Interviewer: A tyrosine stands out at this site on a Kocuria nucleosidase, in a loop beside an alanine-rich helix. We start with an 80-residue minibinder.

Target sequence: MTALLVIAAHPAETAYLPPDTDVVLTGIGMSRAATVTTRAIMERAPREEDRQDLTVVNLGSCGGLKPGADGIFEPSTVLNRDIDADLMRAMGSAPDDIIELREVGQAGDGSVLATGDSFVAGGPARDALIRRADLVDMEGFAIAVACRELGVALRMVKHVSDDAGDQALEWDDRVDASARALAQWLAAYRAGEASA

Starting binder: GIEVEFETKEELKQYVKDNFEVEEEENDKIIAFFFEYKGHPFMIAFSNDSNYVEAMNSSSKPLIKVYYDEEEEVYVIKLA

The predicted pose of the binder on its target:
């Protein structure tokens, strides 16, 4: 039996999660996501041997970059869209800008999530990302880094709330759909555990 | 409070539909009923493949509890 720690950025995303769910809210962005997730793991599993019994579940909304993107995604790859990897390589540094989520126990659905601190709502930022990723968010890479560094299994679950274009500006109107879908995912996960 | 028992999952689902304004959604593993009770949003999740059932919301108040009683072989709903 593995203990679950749910990590979410915003309370609106957790509206339908049971009150006994271990939920930690990070706030938006990579700095807070990494810091708060690391602290939450260390508070629950301070010793390396305790981390085998803990799984982090990241529940969050995301933007969809491809036509028709809808519903729940469990990415296979997460990348940091804010790292200039080509420049780092040219300067002789190894960029750590891509994580294959299999490294933290998630084979995933083949999708690629691009995490960065800027909000993507169309324009050149969106156009640049279409060729590299399927999804965009502001926390996932940071949470994955925390889990990898501490040796904790991760389930990263993202619901497409918008098209990372005009719809992204309507997030407040769309987040309830994300909260419902994320709770349904968690309920399905828990139903599978109860049946085992 | 109210406590009601049902022999089948479908009877419990119908009770919830009769007593609340339910929005129904589903995936390949569960059916979810969304509604409001005493000013709080709720989801009740029903497993497609098992007797698992759970009432879910972020409130710390135990306003609704739903479960399958393995010993008595009934579904139970409790409303505060």
């Amino acid at each position: 039996m593995t203990a679950l720690l749910v990590i979410a950025a915003h309370p609106a995303e957790t509206a339908y999660l049971p009150p006994d769910t271990d939920v930690v809210l990070t706030g938006i962005g990579m700095s807070r996501a990494a810091t708060v997730t690391t602290r939450a793991i260390m508070e629950r599993a301070p010793r390396e041997e305790d981390r085998q019994d803990l799984t982090v579940v990241n529940l969050g909304s995301c933007g969809g970059l491809k036509p028709g993107a809808d519903g729940i995604f469990e990415p296979s790859t997460v990348l940091n869209r804010d790292i200039d990897a080509d420049l780092m390589r040219a300067m002789g540094s190894a960029p750590d800008d891509i994580i294959e989520l299999r490294e933290v126990g998630q084979a995933g659905d083949g999708s690629v999530l691009a995490t960065g601190d800027s909000f993507v709502a169309g324009g050149p930022a969106r156009d640049a990302l279409i060729r590299r990723a399927d999804l965009v968010d502001m926390e996932g890479f940071a949470i994955a880094v925390a889990c990898r560094e501490l040796g904790v299994a991760l389930r990263m679950v993202k619901h497409v709330s918008d098209d990372a274009g005009d719809q992204a500006l309507e997030w407040d109107d769309r987040v309830d759909a994300s909260a419902r879908a994320l709770a349904q995912w968690l309920a399905a996960y828990r139903a599978g555990e109860a049946s085992a | 409070g109210i406590e009601v028992e049902f022999e089948t999952k479908e009877e419990l689902k119908q009770y919830v539909k009769d007593n609340f304004e339910v929005e129904e959604e589903e995936n390949d593993k569960i059916i979810a009923f969304f509604f409001e009770y005493k000013g709080h949003p709720f989801m009740i999740a029903f497993s497609n493949d098992s007797n698992y059932v759970e009432a879910m919301n972020s409130s710390s108040k135990p306003l609704i509890k739903v479960y399958y009683d393995e010993e008595e072989e009934v579904y139970v709903i409790k409303l505060a």

How do they meet?

Designer: All structures and binding effects here are computed, so take them as plausible guesses rather than measurements. The binder lays a sheet across that loop and helix. Its F34 and P41 touch the tyrosine, target Y16, while its I30, A32, M43 and M56 lie against the helix. Binder glutamates pair with target R180 and R190. Each mutant is built on the best design so far, the reference, and compared with it.

Interviewer: If the binder swap P41->Y were adopted, would it be worth keeping?

Designer: No, predicted binding declines. The proline, in the binder's fourth strand, rests against target Y16. Two tyrosines could in principle stack, but this mutant has no reliable placement on the target. The larger ring may simply fit poorly here.

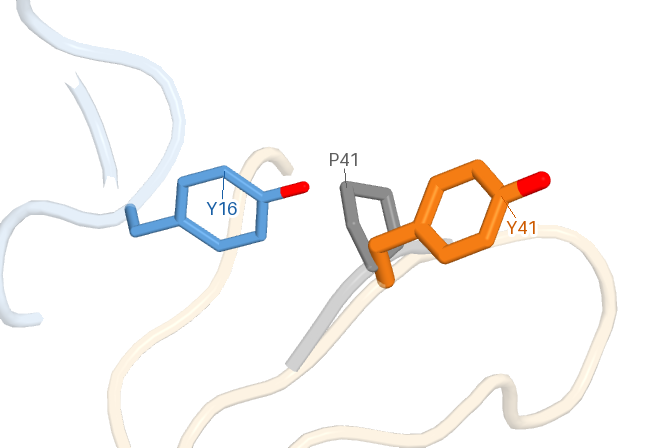
Binder swap P41->Y beside target Y16, with the old side chain gray, the new one orange and the target blue. Here and below, any dashes link polar atoms that lie close in one sampled model; only those that persist from model to model count as bonds in the text.

Interviewer: Is F34->H + A45->R a gain-of-affinity change?

Designer: No, it reduces predicted affinity. Binder F34, in the third strand, lies against target Y16, R180 and Q184, while binder A45, in the fourth, just grazes target A187. The mutant's binding geometry is uncertain. Histidine is more polar than phenylalanine, and arginine could crowd the helix, so either swap might be responsible.

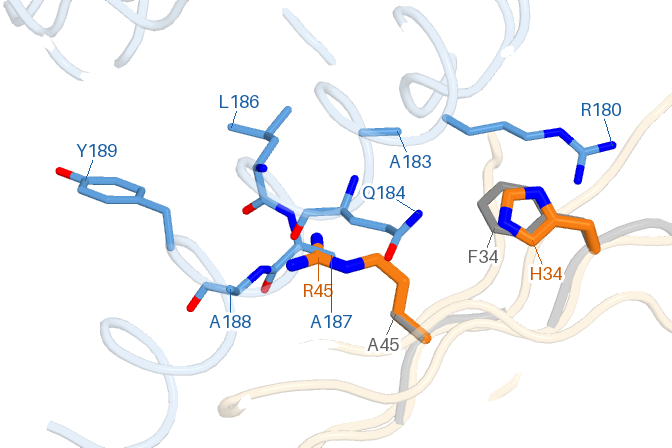
F34->H + A45->R laid onto the earlier design's pose, with target residues including R180, Q184 and A187.

Interviewer: Can you tell me whether F34->K + P41->I improves or worsens binding?

Designer: It worsens predicted binding. Both original residues touch target Y16, and where their replacements settle is unclear. Lysine trades a flat ring for a flexible positive chain near target R180, a plausible cost, though I can't separate it from the isoleucine's effect.

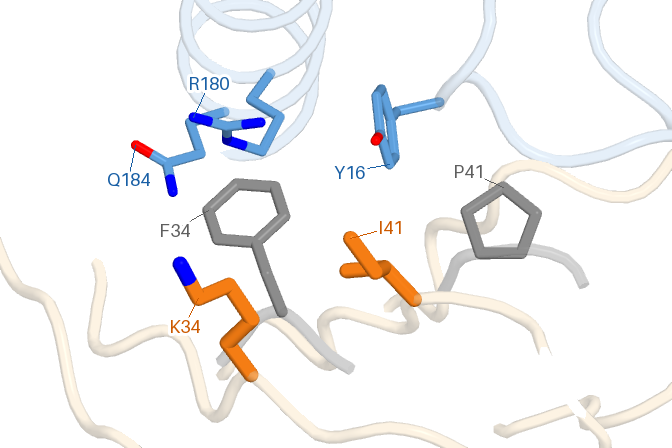
F34->K + P41->I with target Y16, R180 and Q184.

Interviewer: Say whether F34->H + E54->Q hurts or helps.

Designer: It is predicted to hurt. Binder E54, in the fifth strand, forms a salt bridge with target R190 but also sits near the negative target D20. Neutral glutamine would remove both the repulsion and the charge pairing, while histidine changes the ring against Y16. With no trustworthy arrangement for the mutant, the blame stays undivided.

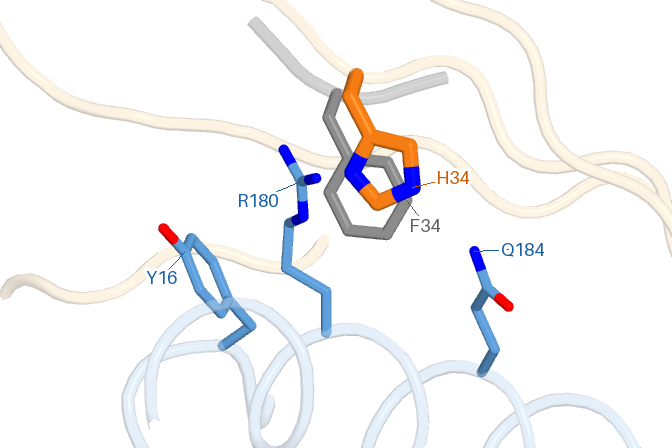
F34->H with target Y16, R180 and Q184.

Interviewer: Does E23->I render the binder less effective?

Designer: Yes, it is expected to bind less well. E23, in the binder's second strand, makes a salt bridge with target R180. The isoleucine's contacts can't be assigned, but a hydrocarbon side chain cannot replace that attraction, which probably explains the decline.

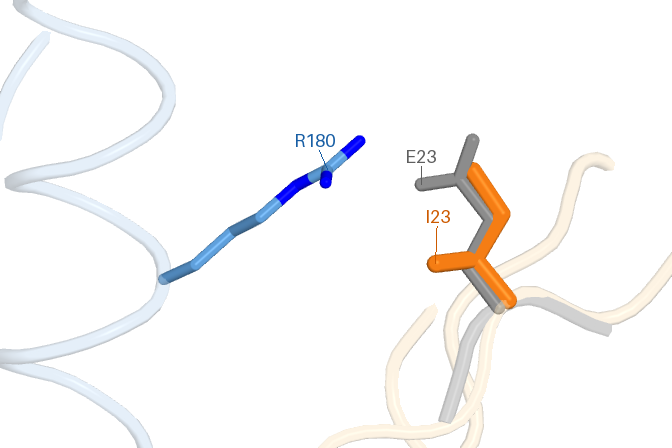
E23->I with target R180.

Interviewer: Would F34->L be worth keeping?

Designer: No, computed binding declines, and the binder's position becomes uncertain. This swap isolates position 34. Leucine is still hydrophobic, so greasiness alone seems insufficient. The surface formed by target Y16, R180 and Q184 may need a broad, flat partner.

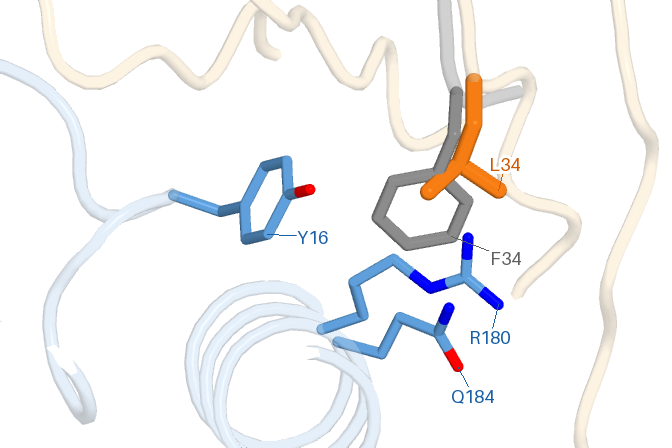
F34->L with target Y16, R180 and Q184.

Interviewer: Is F34->Y a gain-of-affinity swap?

Designer: No, modelled affinity falls. Tyrosine keeps the ring and adds only a hydroxyl, yet no convincing complex emerges. Perhaps that hydroxyl lacks room or a partner among target Y16, R180 and Q184. A preference for a plain nonpolar ring would fit the histidine, lysine and leucine mutants too.

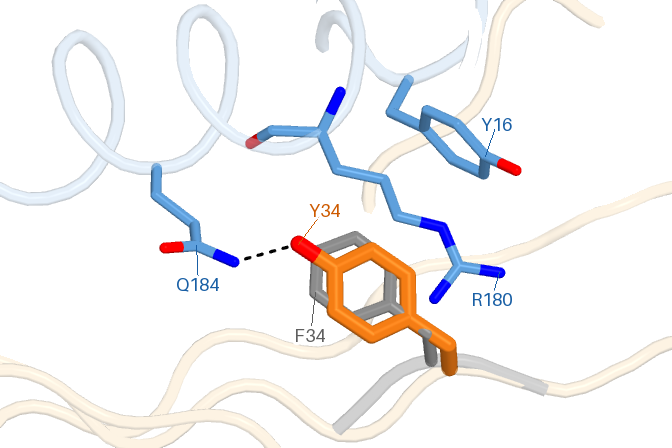
F34->Y with target Y16, R180 and Q184.

Interviewer: Does M43->F improve or worsen binding?

Designer: It worsens it in the prediction, so the starting design remains the reference. Binder M43, in the fourth strand, nestles against target A183 and Q184. I have no dependable contacts for the phenylalanine, but I suspect that methionine bends to fit the helix where a rigid ring cannot.

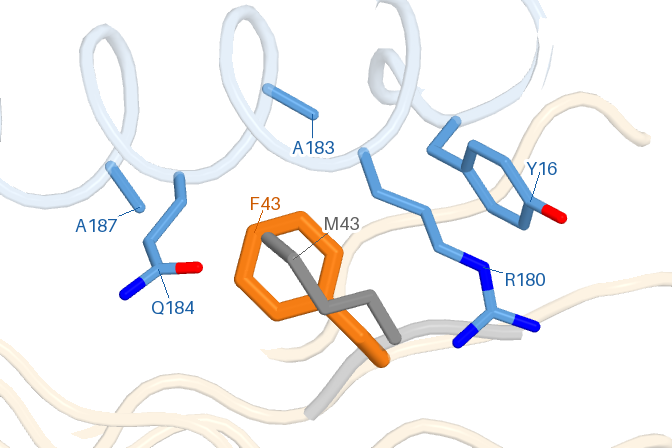
M43->F with target Y16, R180, A183, Q184 and A187.

Interviewer: Say whether M56->F hurts or helps.

Designer: It helps predicted binding greatly, and this mutant becomes the reference. From the binder's fifth strand, methionine touches target L17, P18 and A187. Phenylalanine keeps those neighbours and also reaches Y16, A183 and L186. It appears to fill the hydrophobic space between the target's loop and helix more completely. The same exchange is unfavorable at position 43, so the value of a larger side chain seems to depend on the room waiting for it.

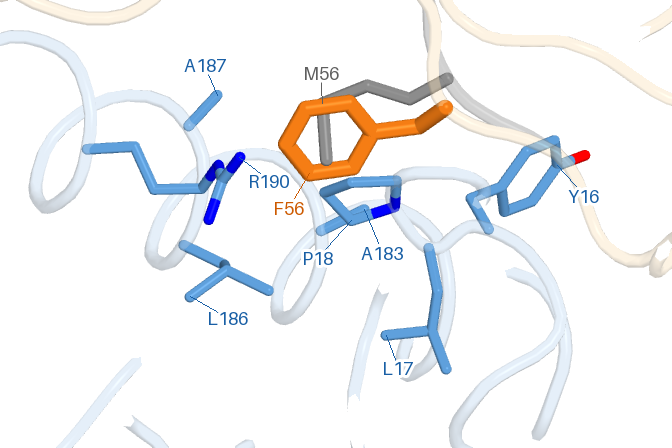
M56->F with target Y16, L17, P18, A183, L186, A187 and R190.

Interviewer: Does I30->L + P41->K render the binder less effective?

Designer: No, it is predicted to bind better, and both swaps join F56 in the reference. In the third strand, binder L30 touches target Q184, A187 and A188, just as the isoleucine does in the previous reference. Binder K41 keeps the contact with target Y16 and adds a salt bridge to target D176. Lysine suits such a spot, with a hydrocarbon stem for the ring and a charged tip for the acid. That bridge is a tempting explanation, but neither swap appears alone, so neither gets sole credit.

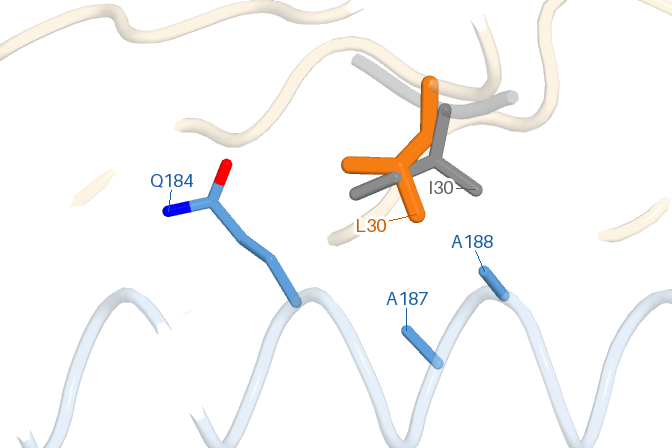
I30->L with target Q184, A187 and A188.

Interviewer: If E25->R + Y52->N were adopted, would it be worth keeping?

Designer: No, expected binding drops sharply. Binder E25, in the second strand, pairs with target R180 and hydrogen-bonds to Q184. Binder Y52, in a loop, covers target A187, R190 and A191. The mutant can't be placed with any assurance. Arginine would bring a positive charge toward R180, and asparagine would give up much of the tyrosine's surface, so both could contribute.

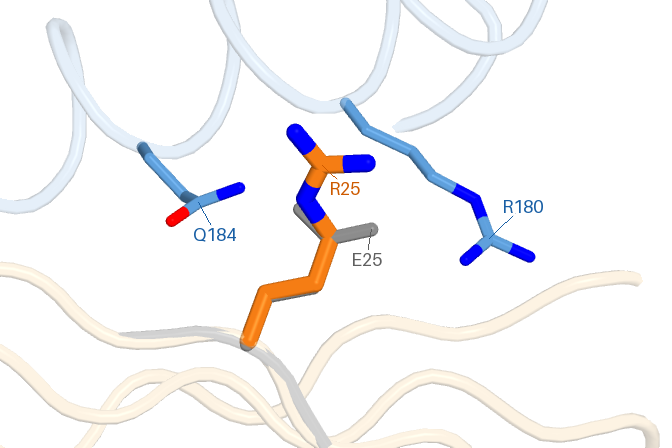
E25->R laid onto the earlier design's pose, with target R180 and Q184.

Interviewer: Is A32->S a gain-of-affinity swap?

Designer: No, it greatly reduces computed affinity. Binder A32, in the third strand, sits against target Q184. Serine keeps that contact and even adds a hydrogen bond to it. Elsewhere, though, binder E54 leaves target P18 and comes close to the like-charged D20. The interface may shift unfavorably, and a hydroxyl pays a price for leaving water. An extra hydrogen bond is no guarantee of a gain.

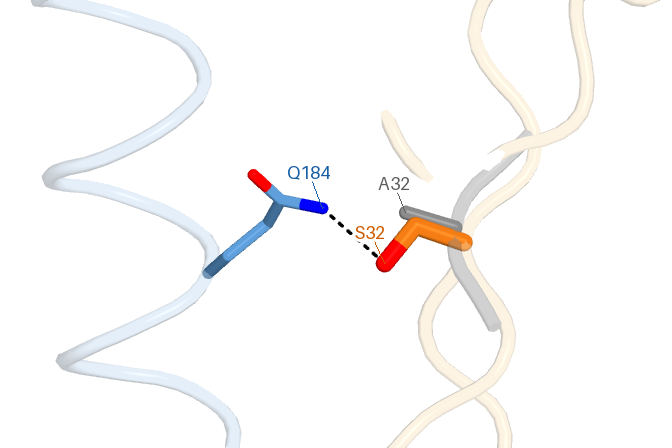
A32->S with target Q184.

Interviewer: Can you tell me whether F56->I + N57->E improves or worsens binding?

Designer: It worsens predicted binding severely. In the reference, binder F56 spans the target's loop and helix, and N57, in the adjoining binder loop, makes a backbone-to-backbone hydrogen bond with target L17. The mutant has no credible docking arrangement. Isoleucine probably underfills the ring's space, but the new negative charge may matter as well.

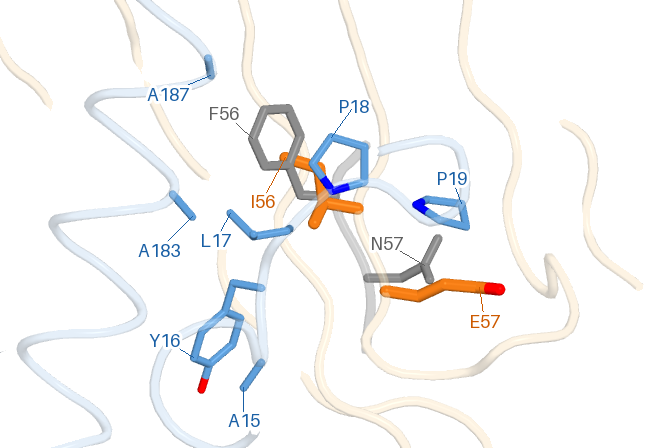
F56->I + N57->E with target A15 through P19, A183 and A187.

Interviewer: Does A32->L hurt or help?

Designer: It hurts modelled binding badly. Leucine still touches target Q184, but binder L30 loses that residue, binder Y52 loses target A187, and binder E54 again leaves target P18 and nears D20. The added bulk may wedge the surfaces apart. Taken with the serine result, this suggests that position 32 needs to be both small and nonpolar.

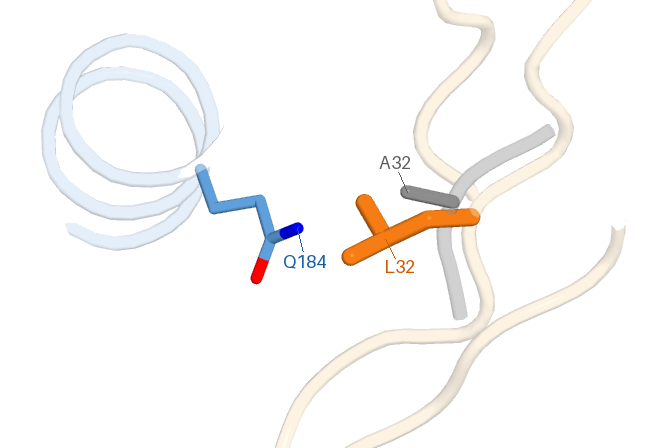
A32->L with target Q184.

Interviewer: Does E25->W render the binder less effective?

Designer: Yes, its predicted binding is weaker. Tryptophan leans on target Q184, but the glutamate's hydrogen bond to that residue and its salt bridge to R180 are gone. Binder A32 also loses touch with Q184. A large aromatic surface seems a poor trade for well-matched polar contacts here.

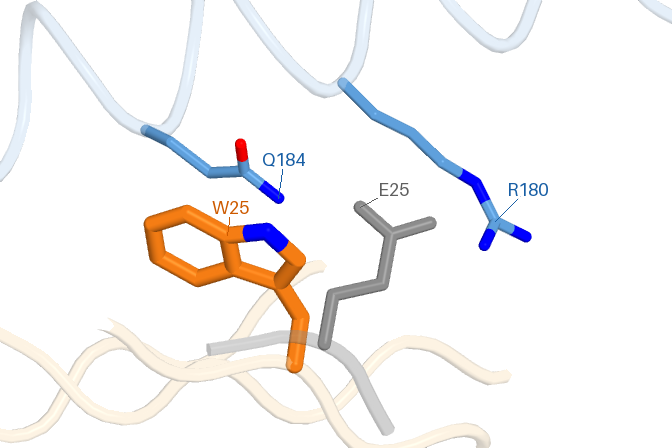
E25->W with target R180 and Q184.

Interviewer: If N57->T were adopted, would it be worth keeping?

Designer: Yes, predicted binding improves, and this mutant becomes the reference. Threonine makes the same backbone hydrogen bond with target L17 as asparagine does, so the contacts don't explain the gain. Its branched side chain might steady the binder's backbone there, but that is conjecture.

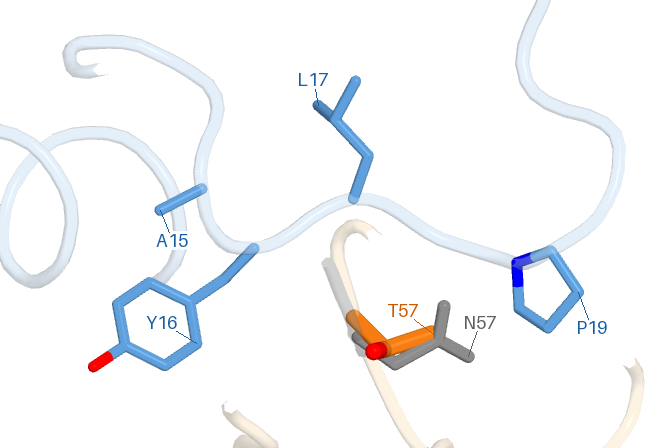
N57->T with target A15, Y16, L17 and P19.

Interviewer: Which design comes out best overall?

Designer: The one carrying I30->L + P41->K + M56->F + N57->T. It is predicted to bind far better than the start, and its interface is modelled with confidence.

Final binder: GIEVEFETKEELKQYVKDNFEVEEEENDKLIAFFFEYKGHKFMIAFSNDSNYVEAFTSSSKPLIKVYYDEEEEVYVIKLA

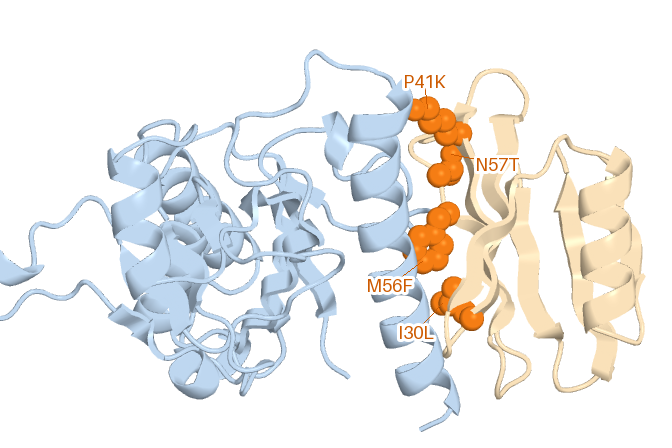
The whole final complex, with the target pale blue, the binder pale orange and the side chains that differ from the start as orange spheres.

Interviewer: So what does this target want from a binder?

Designer: The predictions favor a closely fitted nonpolar centre. On the binder, that means phenylalanine at 56 between the target's loop and helix, phenylalanine at 34 against target Y16, flexible methionine at 43, and little alanine at 32 facing target Q184. Binder L30 and Y52 extend the cover along the helix, although their individual worth is unresolved.

Around that centre, they favor complementary charges: binder E23 and E25 for target R180, binder E54 for target R190, and binder K41 for target D176, with the evidence for E54 and K41 coming from paired swaps. Threonine is preferred at 57, where the binder's backbone bonds to the target loop.

They argue against replacing either phenylalanine, trading the acids near R180 for hydrophobic or positive residues, putting tyrosine at 41 or phenylalanine at 43, and adding bulk or polarity at 32.